# Designing a minibinder for a SprT-like protein

A surface that mixes charged loops with exposed hydrophobic groups poses two problems at once. A binder must cover the nonpolar atoms, and it must provide partners for the polar groups it takes away from water. The SprT-like domain-containing protein of Capnocytophaga canimorsus presents such a site, with arginine-rich loops, aromatic side chains on β-strands and a stretch of helix. The starting design is a three-helix minibinder of 64 residues.

Target sequence: MKDTFFIRLLNDVLKRDKLEKHLKKVIAYTFEQMEKYEVDYTLFFTKSRRYKGCCFGATKKIALVLTYGRSNFYYNLADVKNTILHEIAHAVVGVRYGHRKEWQDKAREMGVTWTKKYRR

Starting binder sequence: VDDPNSVRGRRKAALREYAERYGPSEAAQALDDTMANLMSEEERARIYDEVMMEILLDDLLAGL

This is the structural model for those sequences.
């Protein structure tokens, strides 16, 4: 019983260290890409079961969804980078276009991948 | 805070329902397609940002 409690505490500490390293890479990548594509947006982190990210055109913010705990936390770094570029593409073309051709053309140029079929 | 019975409040509620069902990008497009002649692009962007921020904050709080 006590050993199980100690093991859980140790695992939580190790997960927090991995999270910190992950977030540093994500933040660095995001600012690099925002500079490259000349968008002046603010990045913030939130929690959601529905969305990986969201682009706010009026307030110039990008939300990246990272959750702690029960396994929703880990996008691998490649998935997180893809999500960030997806949202930066919205910032470049304008949120009003949704996933229409304007977004799709820019996103493809940026190397963004997606599996959902979007209408033109 | 919008009056839920106002035009703006009802538009936000409809947009929220759509965004929860189909997602933010589909909601942005639908708002543009259906409201482009009824309100400015600036006001559409503000309503979208407000609704999506409210949804994300609700999700955050529900997960705590």
């Amino acid at each position: 019983m006590k050993d199980t409690f100690f093991i859980r505490l140790l695992n939580d500490v190790l997960k927090r260290d991995k999270l910190e390293k992950h977030l540093k890479k994500v933040i660095a990548y995001t600012f690099e890409q925002m500079e490259k594509y000349e968008v002046d947006y603010t990045l913030f982190f939130t929690k959601s079961r529905r969305y990986k990210g969201c682009c706010f055109g009026a307030t110039k913010k990008i939300a990246l969804v990272l959750t702690y705990g029960r396994s929703n936390f880990y996008y691998n770094l490649a998935d997180v980078k893809n999500t960030i570029l997806h949202e930066i593409a919205h910032a470049v073309v304008g949120v009003r276009y949704g996933h229409r051709k304007e977004w799709q053309d820019k996103a493809r140029e940026m190397g963004v991948t997606w599996t959902k079929k979007y209408r033109r | 805070v919008d009056d839920p019975n106002s035009v703006r409040g009802r538009r936000k509620a409809a947009l929220r329902e759509y965004a929860e069902r189909y997602g933010p990008s589909e909601a942005a497009q639908a708002l543009d397609d259906t409201m482009a002649n009824l309100m400015s692009e600036e006001e559409r962007a503000r309503i979208y940002d407000e609704v999506m921020m409210e949804i994300l904050l609700d999700d955050l709080l529900a997960g705590l």

All structures and binding effects here, however plausible, are computed predictions rather than measurements. Each candidate changes the best design so far, initially the starting binder, and is compared with it.

## The target's loops and the V95 contact

The first candidate carries D59R. This binder is predicted to bind far more weakly than the starting design. The original aspartate, on helix 3, lies against the target's S48 and hydrogen-bonds to it. With arginine there is no reliable model of the complex. A likely cause is that the change brings a long, positive side chain to a target loop that already holds K47, R49 and R50.

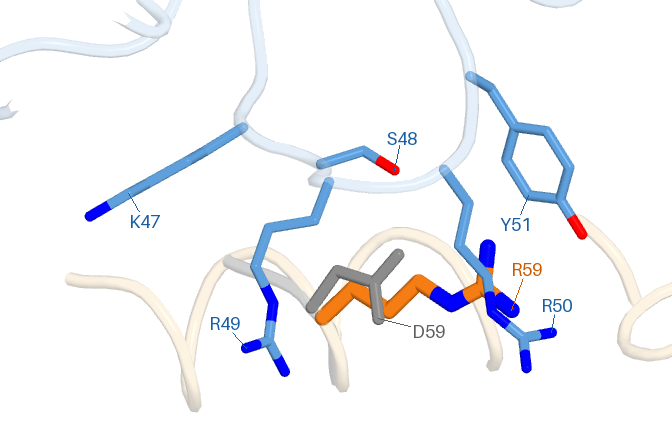
D59R overlaid on the earlier design's pose near target S48, R49 and R50, with the old side chain gray, the new one orange and target residues blue. Here and below, any dashes link polar atoms that lie close in one sampled model; a bond that most other predictions lack is treated as absent in the text.

The D49L variant, set against the starting design, is a much weaker predicted binder. D49, also on helix 3, rests against the target's F56 and A58 and hydrogen-bonds to the backbone of G57, A58 and T59, as well as to the T59 side chain. Leucine is similar in size but cannot form these bonds, which probably explains why the variant finds no dependable placement.

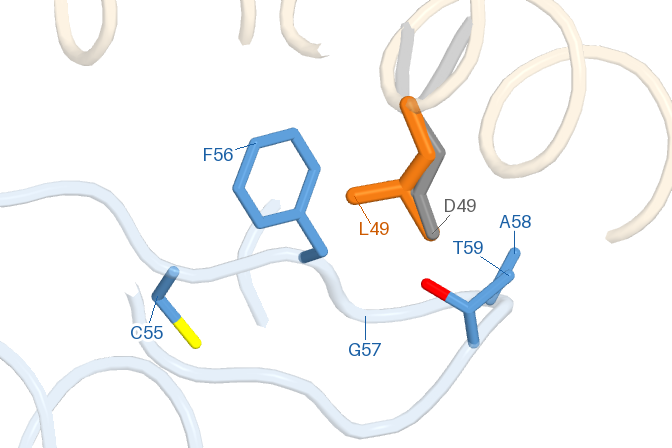
D49L overlaid on the earlier design's pose beside target F56, G57, A58 and T59.

Predicted binding after A28Q is sharply reduced. A28, on helix 2, sets its methyl group against the target's V95, and with glutamine the binding arrangement becomes uncertain. Alanine lets a helix approach a surface closely, so a longer, polar side chain may simply not fit.

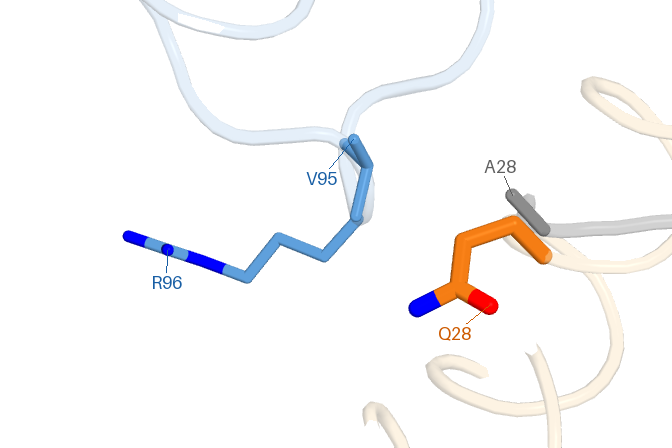
A28Q with target V95 and R96.

With A19L, computed binding is essentially unaffected. A19, on helix 1, hydrogen-bonds through its backbone to the target's Y51, whereas leucine only grazes that tyrosine. Elsewhere, the binder's Q29 gains contacts with target Y97, G98 and H99, while its P24 leaves target C54. These shifts may offset one another, and alanine is kept.

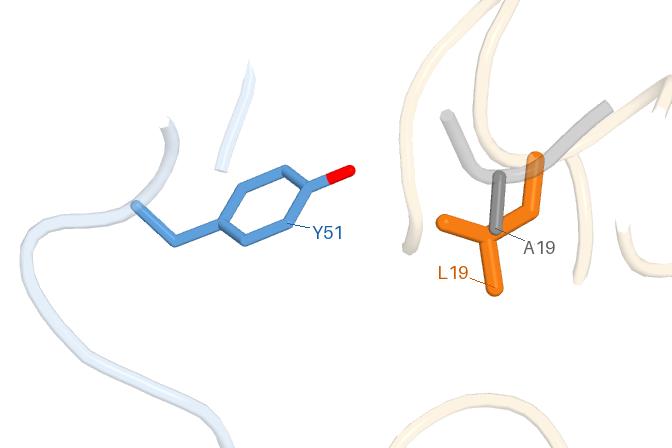
A19L beside target Y51.

The next candidate carries L60P and is predicted to bind more weakly. L60, near the end of helix 3, lies against the target's K47, but proline makes no lasting contact. The binder also loses the bond from A19 to target Y51 and the contact of P24 with target C54, although Y22 gains a backbone hydrogen bond to target R119 and Q29 reaches target Y97 and G98. Proline lacks the amide hydrogen that a helix needs, so it may fray this end as well as remove a contact.

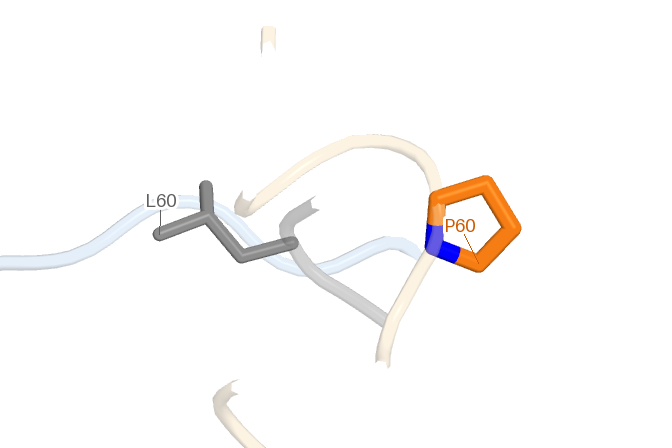
L60P with the old binder overlaid on the new pose and no target residue near enough to draw.

The D49E variant is a far weaker binder in the prediction, with no trustworthy bound structure. Glutamate keeps the charge that aspartate offers the target's G57–T59 loop but adds a methylene group. Taken with the leucine result, this suggests that both polarity and length matter here. The starting design remains the best so far.

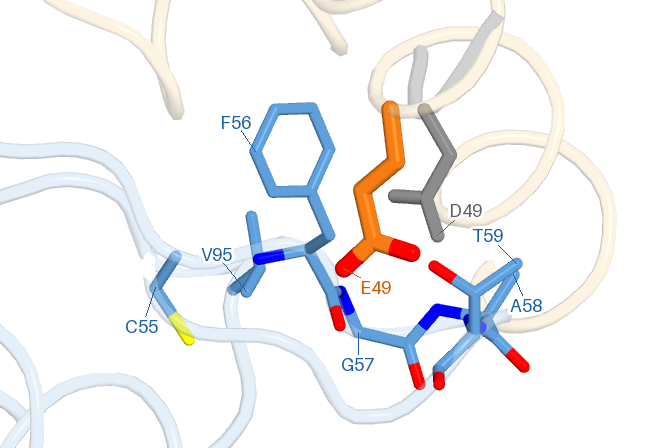
D49E overlaid on the earlier design's pose near target F56 through T59 and V95.

## Around the target's Y51 and H99

Computed binding after E20N and S25N together is greatly reduced. On helix 1, E20 only brushes the target's R50 and Y51, while N20 hydrogen-bonds to R50. On helix 2, N25 keeps the serine's hydrogen bonds to target H90 and H99 and its contacts with G98 and H99, and also presses against H90. The binder's P24 loses target C54. These contacts do not readily explain so large a drop, and neither change can be blamed alone.

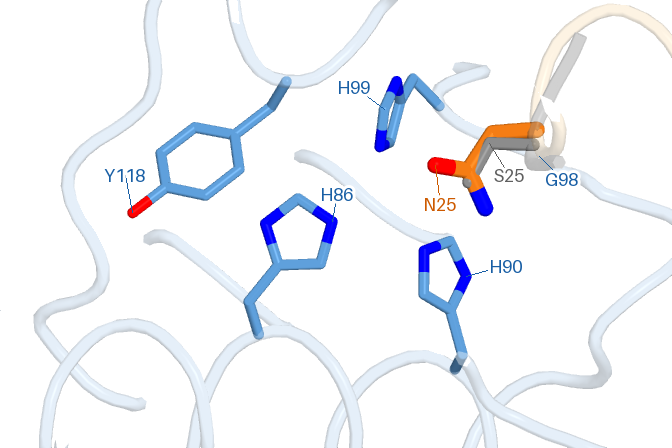
S25N among target H86, H90, G98 and H99.

When E20A is paired with G23Q, predicted binding suffers badly, and the complex cannot be modelled with confidence. Both original residues are marginal at the interface, with E20 near target R50 and Y51 and G23 near Y51. However, G23 lies in the loop leading into helix 2, where glycine can adopt backbone angles that other residues resist. A strained turn is one possible cause, and loss of an acid near R50 is another.

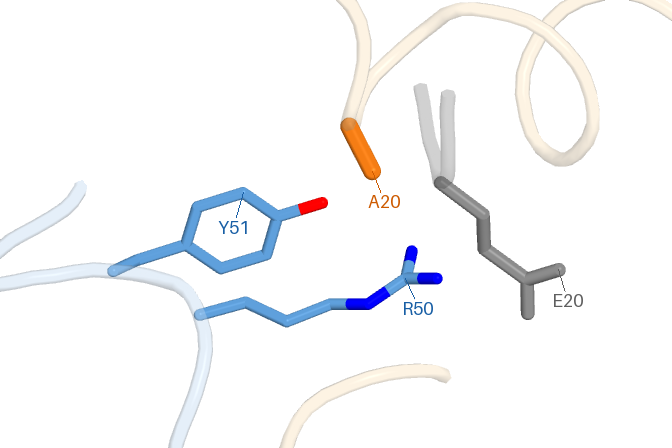
E20A overlaid on the earlier design's pose beside target R50 and Y51.

A candidate with M52P is expected to bind far more weakly. M52 spreads its flexible, nonpolar side chain across the target's Y51, C54 and F56. Proline cannot reach as far and is likely to kink helix 3, which may be why no convincing bound arrangement emerges.

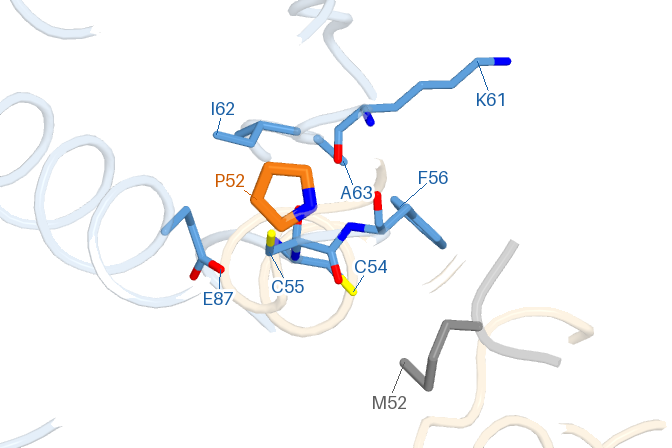
M52P overlaid on the earlier design's pose near target C54, C55 and F56.

The variant combining S25A and D32N, set against the starting design, is a stronger predicted binder. A25 stays against the target's G98 and H99 but gives up the hydrogen bonds to H90 and H99, and the binder's E26 now bonds to H99. N32 still lies against target R96, without the aspartate's salt bridge. The binder's P24 loses target C54, and its R44 no longer sits close to the like-charged R96.

Polar bonds must repay the cost of shedding water, so the lost ones may have been worth little. Alanine also favors a helix more than serine does. The two changes cannot be credited separately, and both are carried forward in the best design so far.

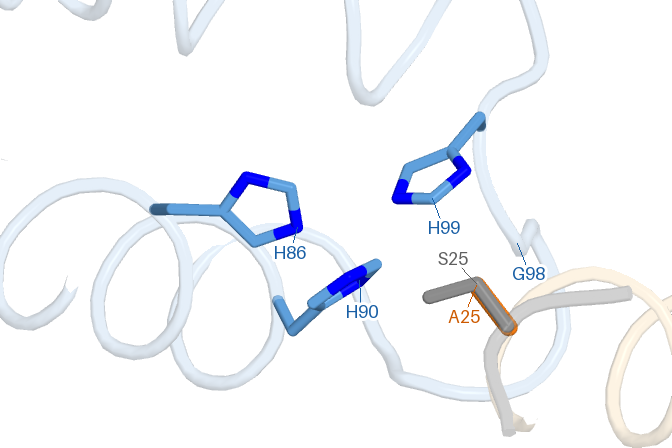
S25A near target H86, H90, G98 and H99.

On this new background, predicted binding after A28Q is again sharply reduced. The alanine still meets the target's V95, and glutamine again leaves the complex poorly defined. The repeat strengthens the inference that there is little room here.

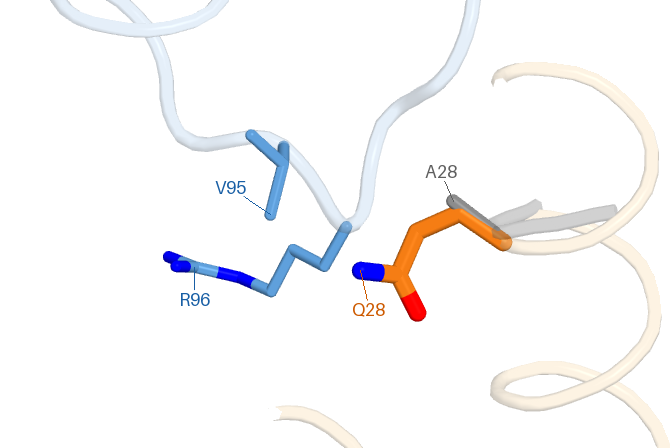
A28Q next to target V95 and R96.

With A25R and I55D together, computed binding suffers severely, and no reliable placement is found. Arginine puts a bulky charge where alanine fits against the target's G98 and H99. Aspartate puts a charge on helix 3 where isoleucine covers target Y51. Either mismatch could account for the result.

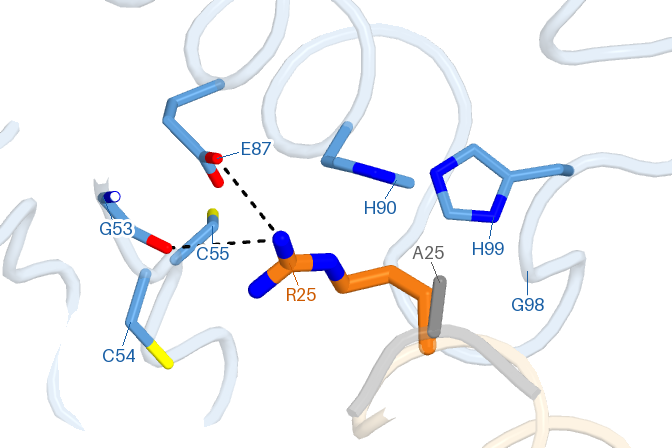
A25R among target C54, E87, H90, G98 and H99.

## The arginine contacts and the strand face

The candidate with D59E is predicted to bind more weakly than the best design so far. In that design, D59 forms a salt bridge with the target's R50 in addition to its contacts with S48. Glutamate retains all of these and adds close contact with R50, as does the binder's E20, while the binder's R16 is no longer near that arginine. The contacts give no clear reason for the decline, though a longer side chain may cost more to hold still.

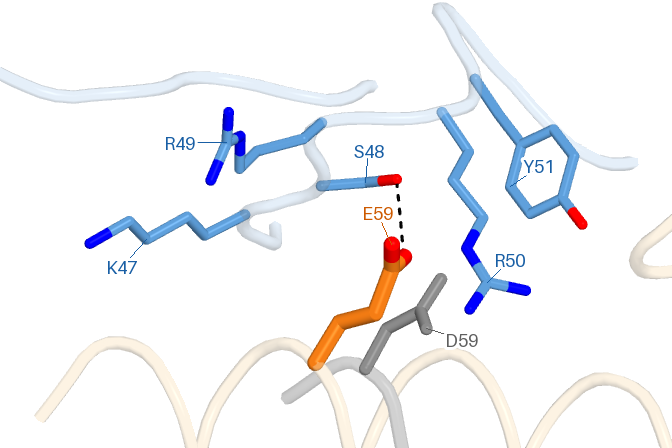
D59E beside target S48, R49 and R50.

The variant with E20F and D49E is a much weaker predicted binder. F20 lies against the target's R50 but cannot keep the salt bridge that E20 makes in this background. E49 this time reproduces the aspartate's contacts with target F56 through T59. However, the binder's A45 loses target A58 and its E41 loses close packing with target R96, while P24 regains target C54 and R16 leaves target R50. Glutamate can evidently reach the loop, but perhaps only by displacing helix 3. Its share of the drop cannot be separated from that of F20.

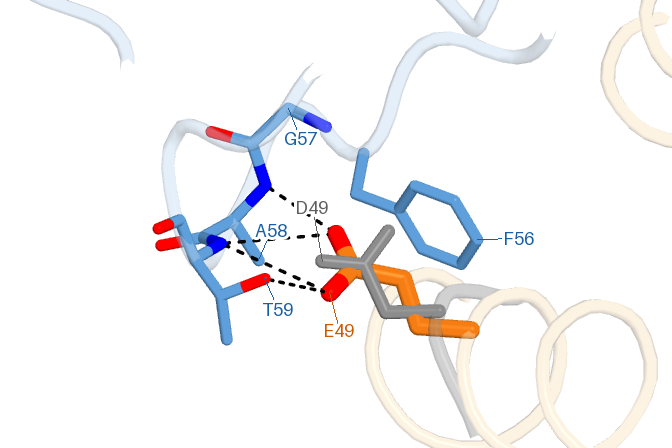
D49E with target F56, G57, A58 and T59.

Modelled binding after N32W is reduced. Tryptophan lies against the target's R96, as asparagine does, but the binder's E41 no longer nestles against that arginine. The binder's E20 gains contact with target R50. Aromatic rings often pair well with arginine, yet this large one may crowd out an existing partner.

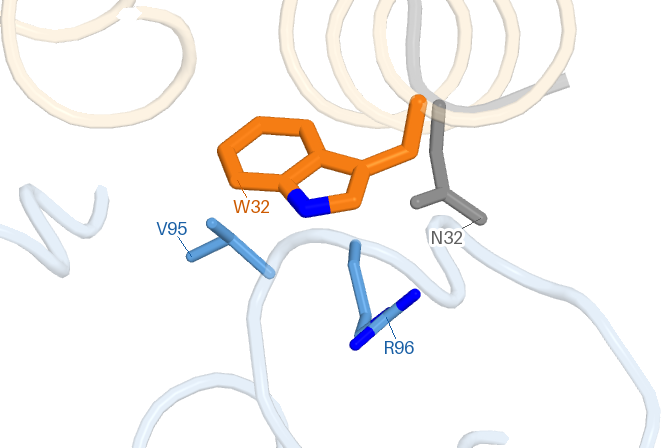
N32W beside target V95 and R96.

When M52V is combined with D59S, predicted binding suffers greatly, and the bound structure is uncertain. Valine is shorter than methionine and less suited to a helix, so it probably covers the target's Y51, C54 and F56 poorly. Serine might still hydrogen-bond to target S48 but cannot form a salt bridge with R50. Either loss, or both, may matter.

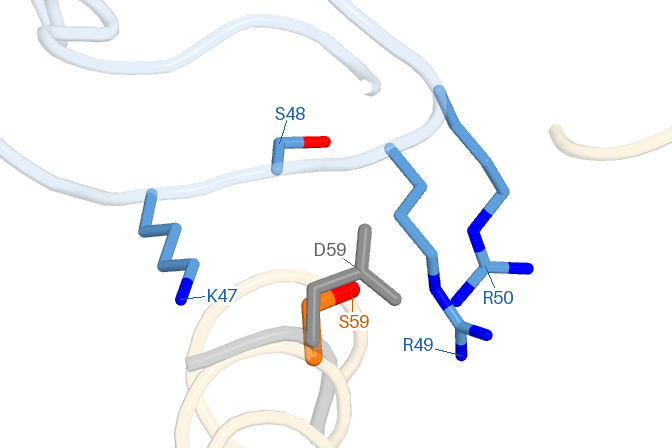
D59S overlaid on the earlier design's pose near target K47 through R50.

## Helix 1 and the target's histidines

A candidate carrying V7E is predicted to bind more strongly than the best design so far. Neither valine nor glutamate at this helix 1 position makes a persistent contact with the target, so the contacts do not explain the gain. Glutamate may stabilize the beginning of the helix, or add a distant attraction to the positively charged target. V7E is carried forward alongside S25A and D32N.

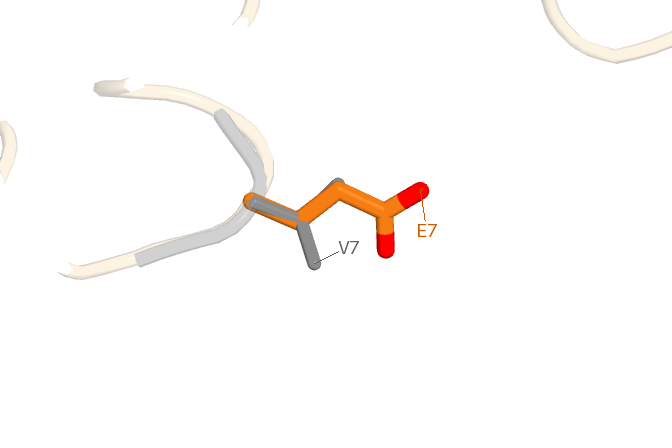
V7E, with no target residue near enough to draw.

The A25N variant, set against this updated design, is a weaker predicted binder. Asparagine keeps the contacts with the target's G98 and H99 and hydrogen-bonds to H90 and H99. The binder's Q29 gains target G98 and its L56 gains target Y51, but E26 loses its bond to target H99 and A19 its bond to target Y51. The new hydrogen bonds thus appear to come at the expense of others, and alanine stays.

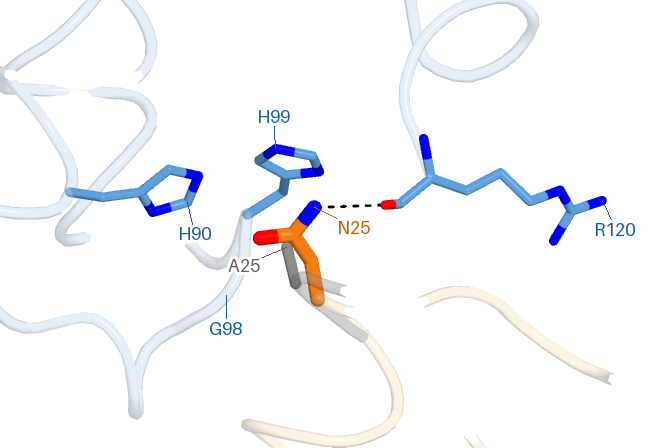
A25N with target H90, G98, H99 and R120.

## The assembled interface

The best design overall carries V7E, S25A and D32N. It is predicted to bind more strongly than the starting design, and its interface is modelled with confidence.

Final binder sequence: VDDPNSERGRRKAALREYAERYGPAEAAQALNDTMANLMSEEERARIYDEVMMEILLDDLLAGL

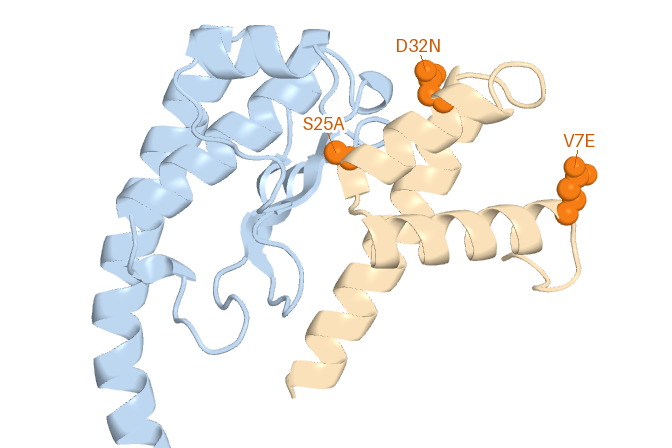
The whole final complex, with the target pale blue, the binder pale orange and the side chains that differ from the start as orange spheres.

On helix 3, the predictions favor a short acid at position 49 for the target's G57–T59 loop, and another at 59 for its S48 and R50. Between them, the binder's nonpolar M52, M53, I55 and L56 cover the target's aromatic patch of F44, Y51 and F56, although only M52 is changed on its own, and only to proline.

On helix 2, they favor alanine at 28 against target V95 and a small residue at 25 against target G98 and H99, with asparagine preferred to tryptophan at 32. Around the edges, the binder's E20, E26, D33 and E41 pair with the target's R50, R119, R100 and R96, respectively. Glutamate is also favored at position 7, away from the interface.

The predictions disfavor proline in helix 3, positive charge at 59, longer acids at 49 or 59, and added bulk where helix 2 approaches the target. An extra hydrogen bond is not in itself a sign of better predicted binding, since the fit of the neighboring residues appears to matter as well.